Tuning a nanobody against an IrrE N-terminal-like domain

The target is an IrrE N-terminal-like domain-containing protein from Chloroflexota, possibly just one domain of it: MALHDKVLPEDRVVASELTEALRGALVQDTLPCAAAFRLAEERNLPPLAVGQAADALEIRLSACQLGLFGYPGHAKGWATVAERPVSPALKAALLAAAGENRRLTCSQLWELAAQWEVPRLQLGHVADQLGIKIEGCQLGAF

The starting binder is a 113-residue nanobody: DVQLVESGGGLVQPGGSLRLSCAASESISRLLVVAWYRQGPGEQRELVAVIIRNGSTYYADSVKGRFTISRDNAKNMVYLLMSNLRPEDTAVYYCNRGDNAPWGQGTQVTVSS

Backbone model:
Amino acid sequence: MALHDKVLPEDRVVASELTEALRGALVQDTLPCAAAFRLAEERNLPPLAVGQAADALEIRLSACQLGLFGYPGHAKGWATVAERPVSPALKAALLAAAGENRRLTCSQLWELAAQWEVPRLQLGHVADQLGIKIEGCQLGAF
Amino acid sequence: DVQLVESGGGLVQPGGSLRLSCAASESISRLLVVAWYRQGPGEQRELVAVIIRNGSTYYADSVKGRFTISRDNAKNMVYLLMSNLRPEDTAVYYCNRGDNAPWGQGTQVTVSS
């Protein structure tokens, strides 16, 4: 028995309804990141709980909103978007937030994208071009 | 929805110091980034300094070593301490949560002998 047994006493009842919701949200047998977040919001669950449920059901996540995973035929999702200029202030904010270690979390990038009203996918691309490692997937994928 | 208002500008001699204030209408901890900008006569607005919620900073080369940005979450304030001021620092100074949000009235800094 693993230290973190994935079976909870109430998983069966909640998991059945969640299982049906997850399977109903699949696109080409995968669960898009955006769909996972919509499901989390609709069911009042933390995003990580949805990601963990998907993992337990062996459902692969797809279409990372930052472009890091789940783009068939491409290593990253940025191959499918046009490059756009990034203001000097946004670039400075990315570098300042990443610090000496050049690391940013998924949620930090979402927050920056919201503050500047730019697409998350574009900001994930910019962060990668700046040599910033993106970590801390809110669904648990990385 | 967080409003930022600049104050603390004035007339100062070269080599002097001045502290600008940026007051937030709500908890400033809701903003990951706050930045100071300036616009001199007939010039484009330029970035001066950035501060992140965790205290990390960035400075334009023209002010590095002379200006210090800081934030006080308890008072909902961001400050720009300007030292060793030069005539070319004369500008209207603005604080903003990004360069895409509406600009405030700014605060005038004039450096002259």

The site is mostly helical. One stretch of the target presents small, nonpolar Ala89, Ala92, Ala93, Ala96 and Ala97, while another offers Gln108, Glu111, Leu112, Gln115 and Trp116. Numbering runs sequentially along each chain, not by an antibody scheme.

All structures and binding effects here are computed, not measured. Each mutant carries one substitution and is compared with the baseline, the best design up to that point.

1. What does R97K do in the binder's CDR3? The mutant is expected to be a stronger binder and becomes the baseline. Lys97 keeps the positive charge and, like arginine, hydrogen-bonds through its backbone to the target's Gln115. The contacts don't explain the gain.

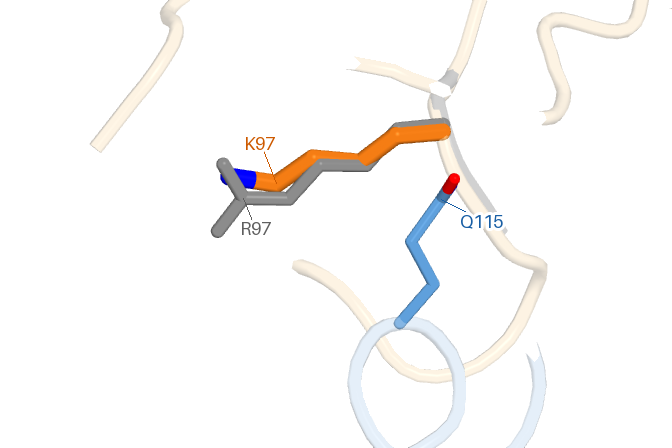
R97K beside the target's Gln115, with the old side chain in gray, the new one in orange and target residues in blue. Each close-up shows one of several predicted models, with close polar atoms joined by dashes; a bond that most other predictions lack is treated as absent in the text.

2. How does the same exchange fare in CDR2, as R53K? Here the prediction is a weaker binder. Both side chains form a salt bridge with the target's Glu111, so charge is probably only part of the story. Arginine's flat, forked tip may engage the carboxylate better than lysine's single amine.

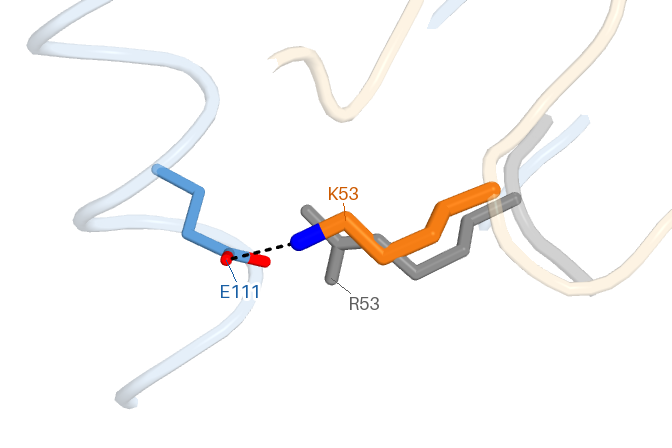
R53K with the target's Glu111.

3. What happens with V33Y in CDR1? We should expect a much weaker binder. Val33 rests against the target's Ala93 and Trp116, and its backbone bonds to Gln115. With tyrosine, the nanobody cannot be placed reliably, perhaps because the ring is too large for that space.

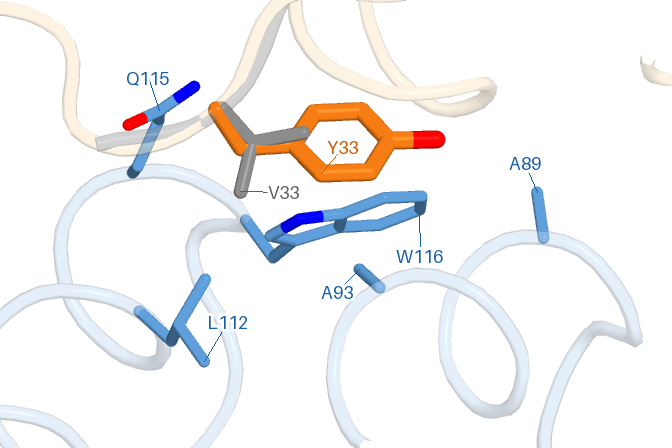
V33Y among the target's Ala89, Ala93, Leu112, Gln115 and Trp116.

4. What about a neutral polar side chain, R53Q? Predicted binding is far weaker. The salt bridge to the target's Glu111 disappears, and Gln53 finds no consistent partner. Glutamine can donate hydrogen bonds, but it seems to lack the reach and charge needed here.

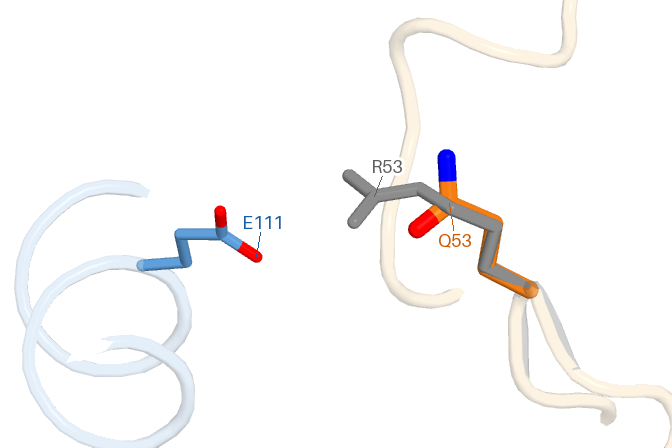
R53Q and the target's Glu111.

5. How does N100D affect CDR3? This mutant is expected to bind much more weakly. Asn100 lies against the target's Trp116 and hydrogen-bonds to the backbone of Gln115 and Trp116, whereas aspartate only grazes Trp116. The binder's Val33 also loses Trp116, and its Asp99 loses both Ala89 and a hydrogen bond to Trp116. A likely cause is that aspartate cannot donate to backbone carbonyls as an amide can.

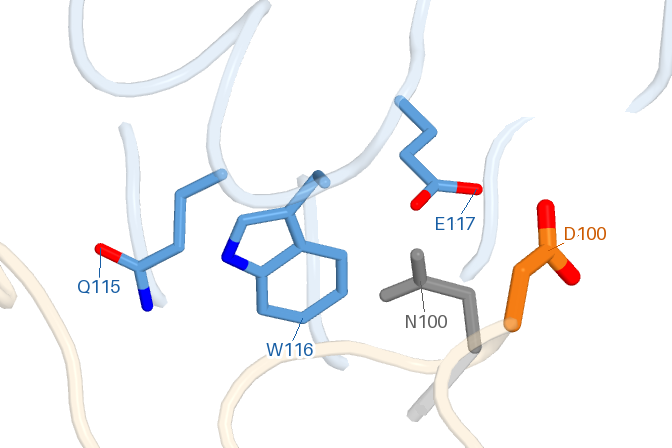
N100D near the target's Gln115, Trp116 and Glu117.

6. Does moving a branch point in CDR1, with L32I, matter? It gives what is expected to be a stronger binder, and the new baseline. Ile32 retains leucine's contacts with the target's Glu111 and Leu112 and its backbone bond to Gln115, and it adds Gln108. Its shape may suit the helix better in this setting.

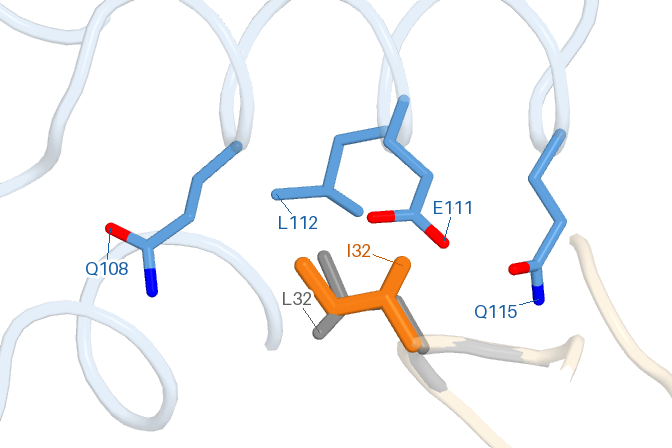
L32I against the target's Gln108, Glu111, Leu112 and Gln115.

7. What does L31E do next door? Modelled binding falls sharply. Leu31 leans on the target's Gln115, but glutamate hardly meets it, and the binder's Ile32 slips off Gln108. Trading a nonpolar surface for a charge that prefers water plausibly loosens the loop's fit.

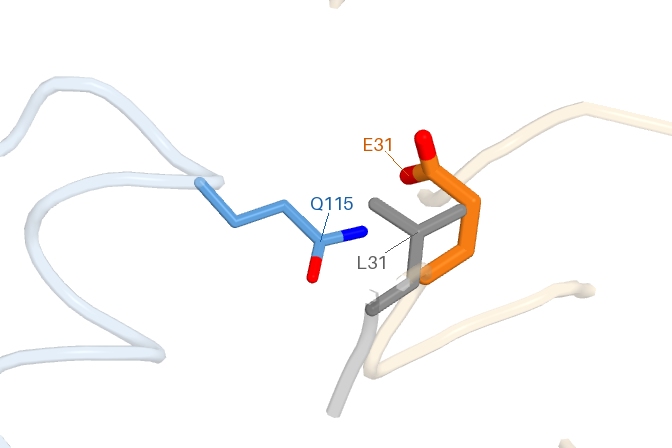
L31E beside the target's Gln115.

8. What comes of adding a side chain in CDR3 with G98D? A far weaker binder is expected. Asp98 makes fuller contact with the target's Trp116 than glycine does, but the binder's Leu31 loses Gln115 and its Ile32 loses Gln108. The new bulk and charge may shift the nanobody at CDR1's expense.

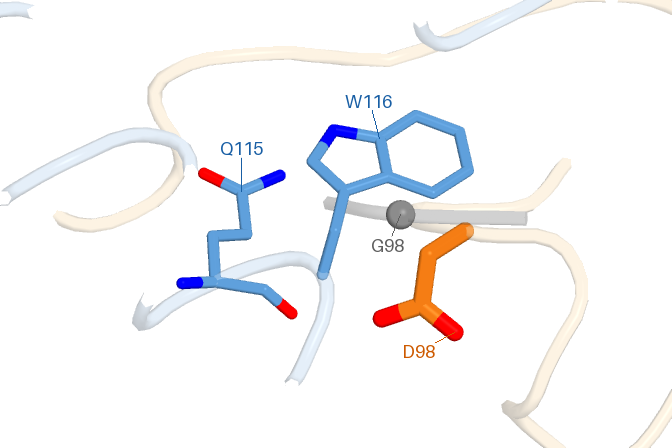
G98D with the target's Gln115 and Trp116.

9. How does I52R play out in CDR2? It is predicted to weaken binding severely. Ile52 sits on the target's Ala96 and Ala97, and with arginine no trustworthy arrangement of the complex emerges. A long, charged side chain probably has neither room nor a partner on these alanines.

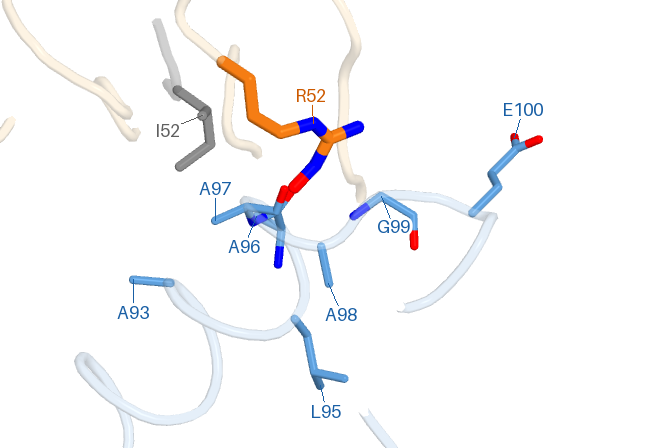
I52R by the target's Ala93, Leu95, Ala96, Ala97, Ala98, Gly99 and Glu100.

10. And the conservative I52L? This mutant is expected to be a weaker binder too. Leu52 keeps the target's Ala97 but lets go of Ala96, while the binder's Leu31 and Ile32 lose Gln115 and Gln108, respectively. Leucine matches isoleucine in size, so its branching may be what fits awkwardly.

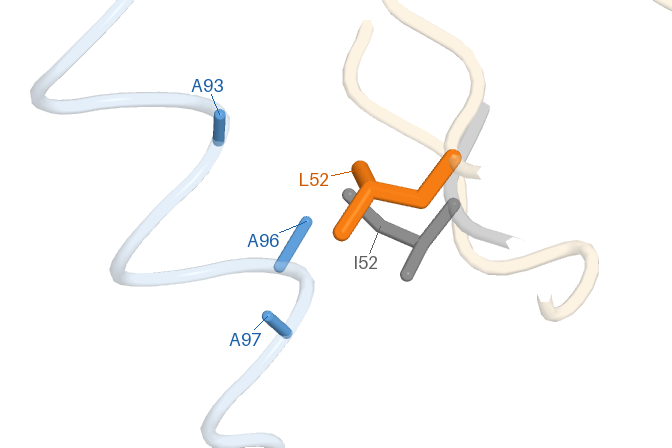
I52L facing the target's Ala93, Ala96 and Ala97.

11. What follows from reversing a charge with R53D? The expected result is a much weaker binder. Asp53 has no lasting hold on the target, and the binder's Ile32 loses Gln108. A salt bridge to the target's Glu111 gives way to likely repulsion, although glutamine shows that losing the positive charge is costly enough by itself.

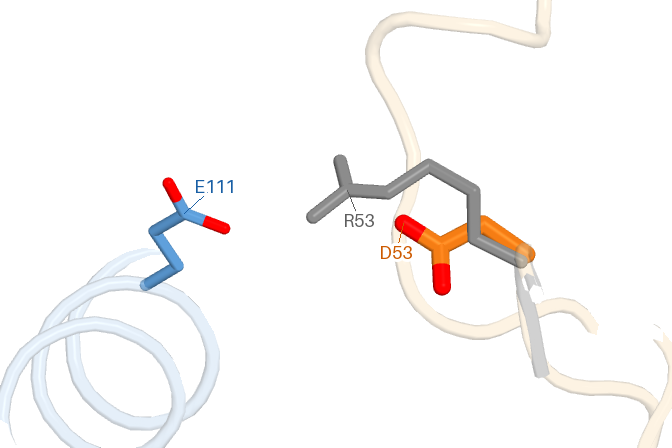
R53D and the target's Glu111.

12. What does trimming a side chain with I52A do? The mutant is expected to be a stronger binder and takes over as the baseline. Ala52 touches only the target's Ala96, but other binder residues make new contacts. Val50 meets Ala92 and Ala96, and Ile32 gains Ala97 while giving up Glu111. Less bulk may let the nanobody settle against the helix, which would also fit the results for leucine and arginine.

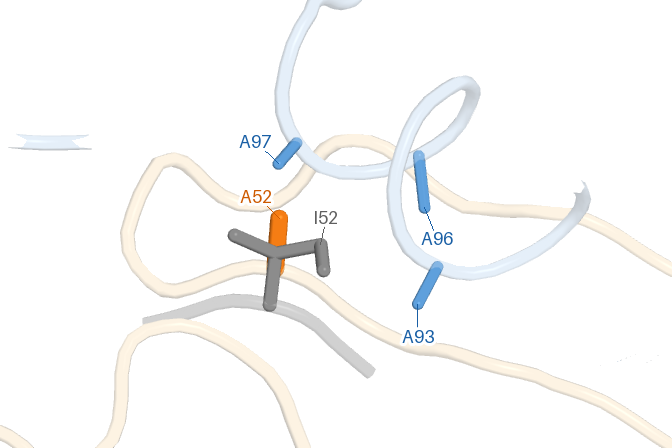
I52A facing the target's Ala93, Ala96 and Ala97.

13. What if K97R restores the original arginine? Predicted binding is about the same, so Lys97 stays. Either residue now contacts the target's Gln115 and bonds through its backbone to Gln115 and Trp116. The binder's Asn100 picks up Glu117 without evident benefit. Lysine's earlier edge may depend on the surrounding sequence.

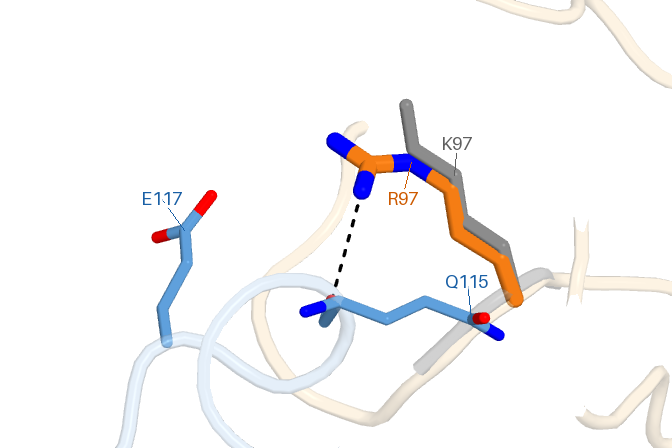
K97R near the target's Gln115 and Glu117.

14. How does the more flexible side chain of I32M fare? It is expected to bind about as well as the baseline, which keeps Ile32. Methionine trades the target's Ala97 for Glu111 while holding Gln108, Leu112 and the backbone bond to Gln115. The binder's Val33 gains Leu112 and its Asp99 gains Ala89, but extra contacts need not add up to an improvement.

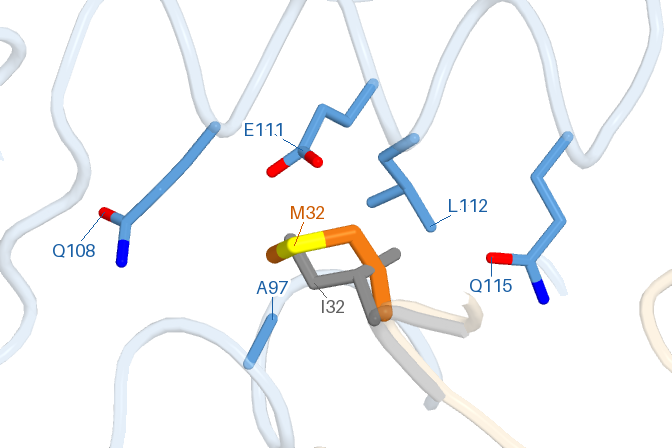
I32M among the target's Ala97, Gln108, Glu111, Leu112 and Gln115.

15. What does V50L change in CDR2? Expected binding hardly moves, and Val50 stays. Leucine keeps the target's Ala92 and swaps Ala96 for Ala93. The binder's Val33 also reaches Ala93, and its Asn54 bonds to the target backbone at Ala96 and Ala97. However, the binder's Tyr37 loses Ala89, Tyr58 loses Leu95, and Lys97 no longer presses against Gln115. The gains and losses seem to cancel.

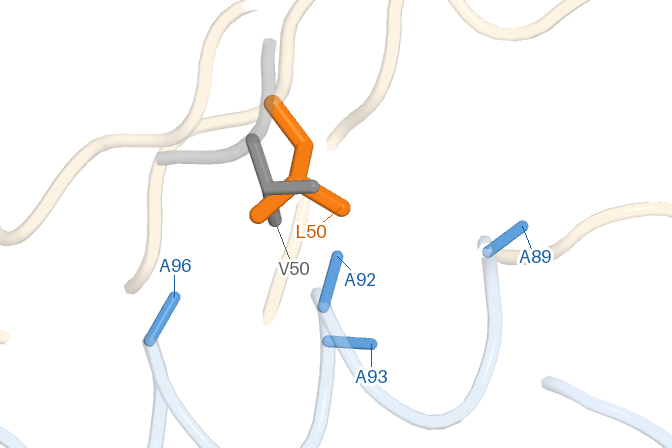
V50L over the target's Ala89, Ala92, Ala93 and Ala96.

16. What about a ring in CDR1, with L31H? This is expected to be a weaker binder, and Leu31 stays. Histidine still lies against the target's Gln115, and the binder's Asn100 even gains contact with Glu117 and a bond to the Gln115 backbone. The contacts don't account for the decline, though together with glutamate it suggests a preference for a nonpolar side chain.

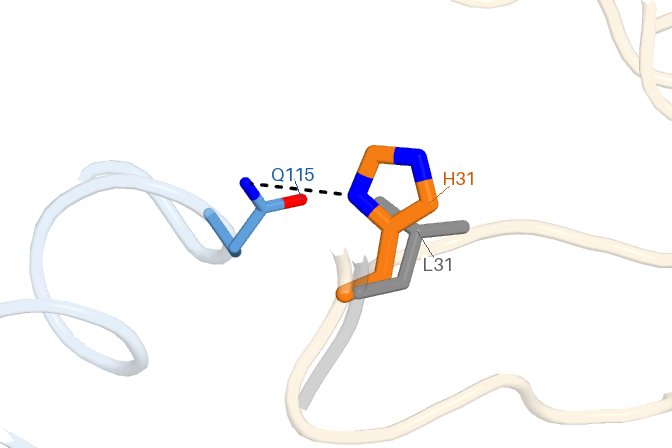
L31H beside the target's Gln115.

17. What happens when I32L brings leucine back? The mutant is predicted to bind much like the baseline, so Ile32 remains. Both residues touch the target's Ala97, Gln108 and Leu112 and make the backbone bond to Gln115. With Ala52 in the binder, leucine reaches Gln108 too, which may be why isoleucine's advantage has faded.

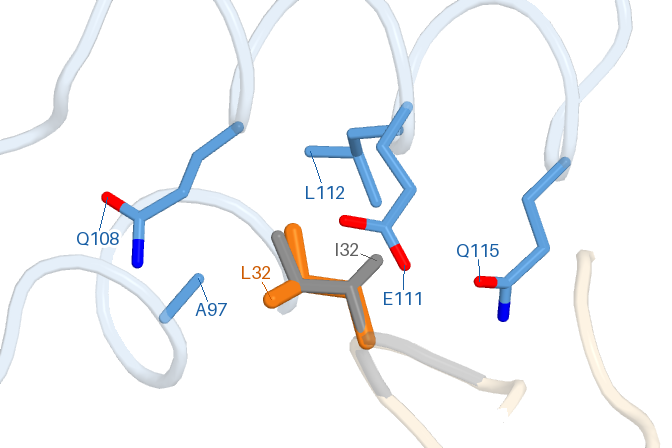
I32L among the target's Ala97, Gln108, Glu111, Leu112 and Gln115.

18. Does N54L in CDR2 make a difference? No real change in binding is expected, and the baseline stands. Asn54 only brushes the target's Ala96 and Ala97, and leucine makes no dependable contact. The binder's Ile32 regains Glu111 and its Ser56 bonds to the Ala96 backbone, but position 54 itself appears peripheral.

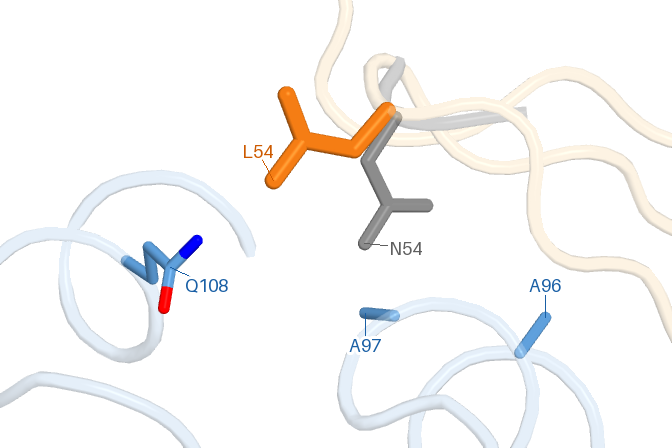
N54L near the target's Ala96, Ala97 and Gln108.

The best design combines R97K, L32I and I52A. Its complex is confidently modelled, and it is expected to be a much stronger binder than the starting nanobody: DVQLVESGGGLVQPGGSLRLSCAASESISRLIVVAWYRQGPGEQRELVAVIARNGSTYYADSVKGRFTISRDNAKNMVYLLMSNLRPEDTAVYYCNKGDNAPWGQGTQVTVSS

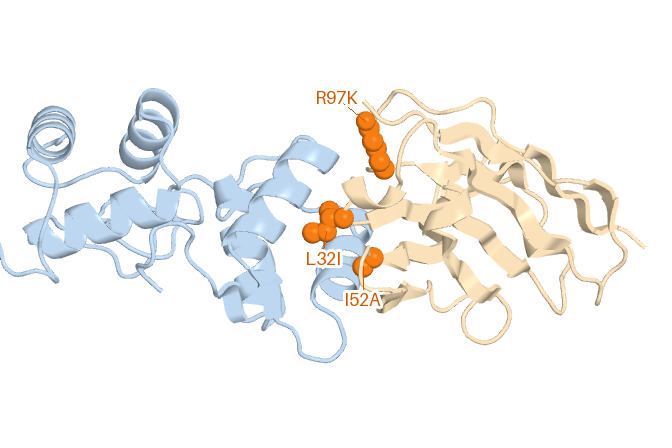
The final complex, with the target in pale blue, the binder in pale orange and the side chains that differ from the start as orange spheres.

So what does this target want? Against its alanine-rich helix, the predictions favor a small residue at binder position 52, where alanine does best. Valine or leucine serves at 50, while the binder's Tyr37 and Leu47 cover Ala89 and its Tyr58 covers Ala92 and Leu95.

Along the other helix, they favor arginine at binder position 53 to pair with the target's Glu111, and nonpolar side chains in CDR1: leucine at 31, isoleucine, leucine or methionine at 32, and a compact valine at 33. The backbones of binder residues 32, 33 and 97 all bond to the target's Gln115, and either lysine or arginine works at 97 in the final setting. Near the target's Trp116, the preference is for glycine at 98 and asparagine at 100, with the binder's Asp99 bonding to Ser87.

The predictions argue against acidic side chains at binder positions 31, 53, 98 and 100, histidine at 31, lysine or glutamine at 53, a large ring at 33, and added bulk or charge at 52.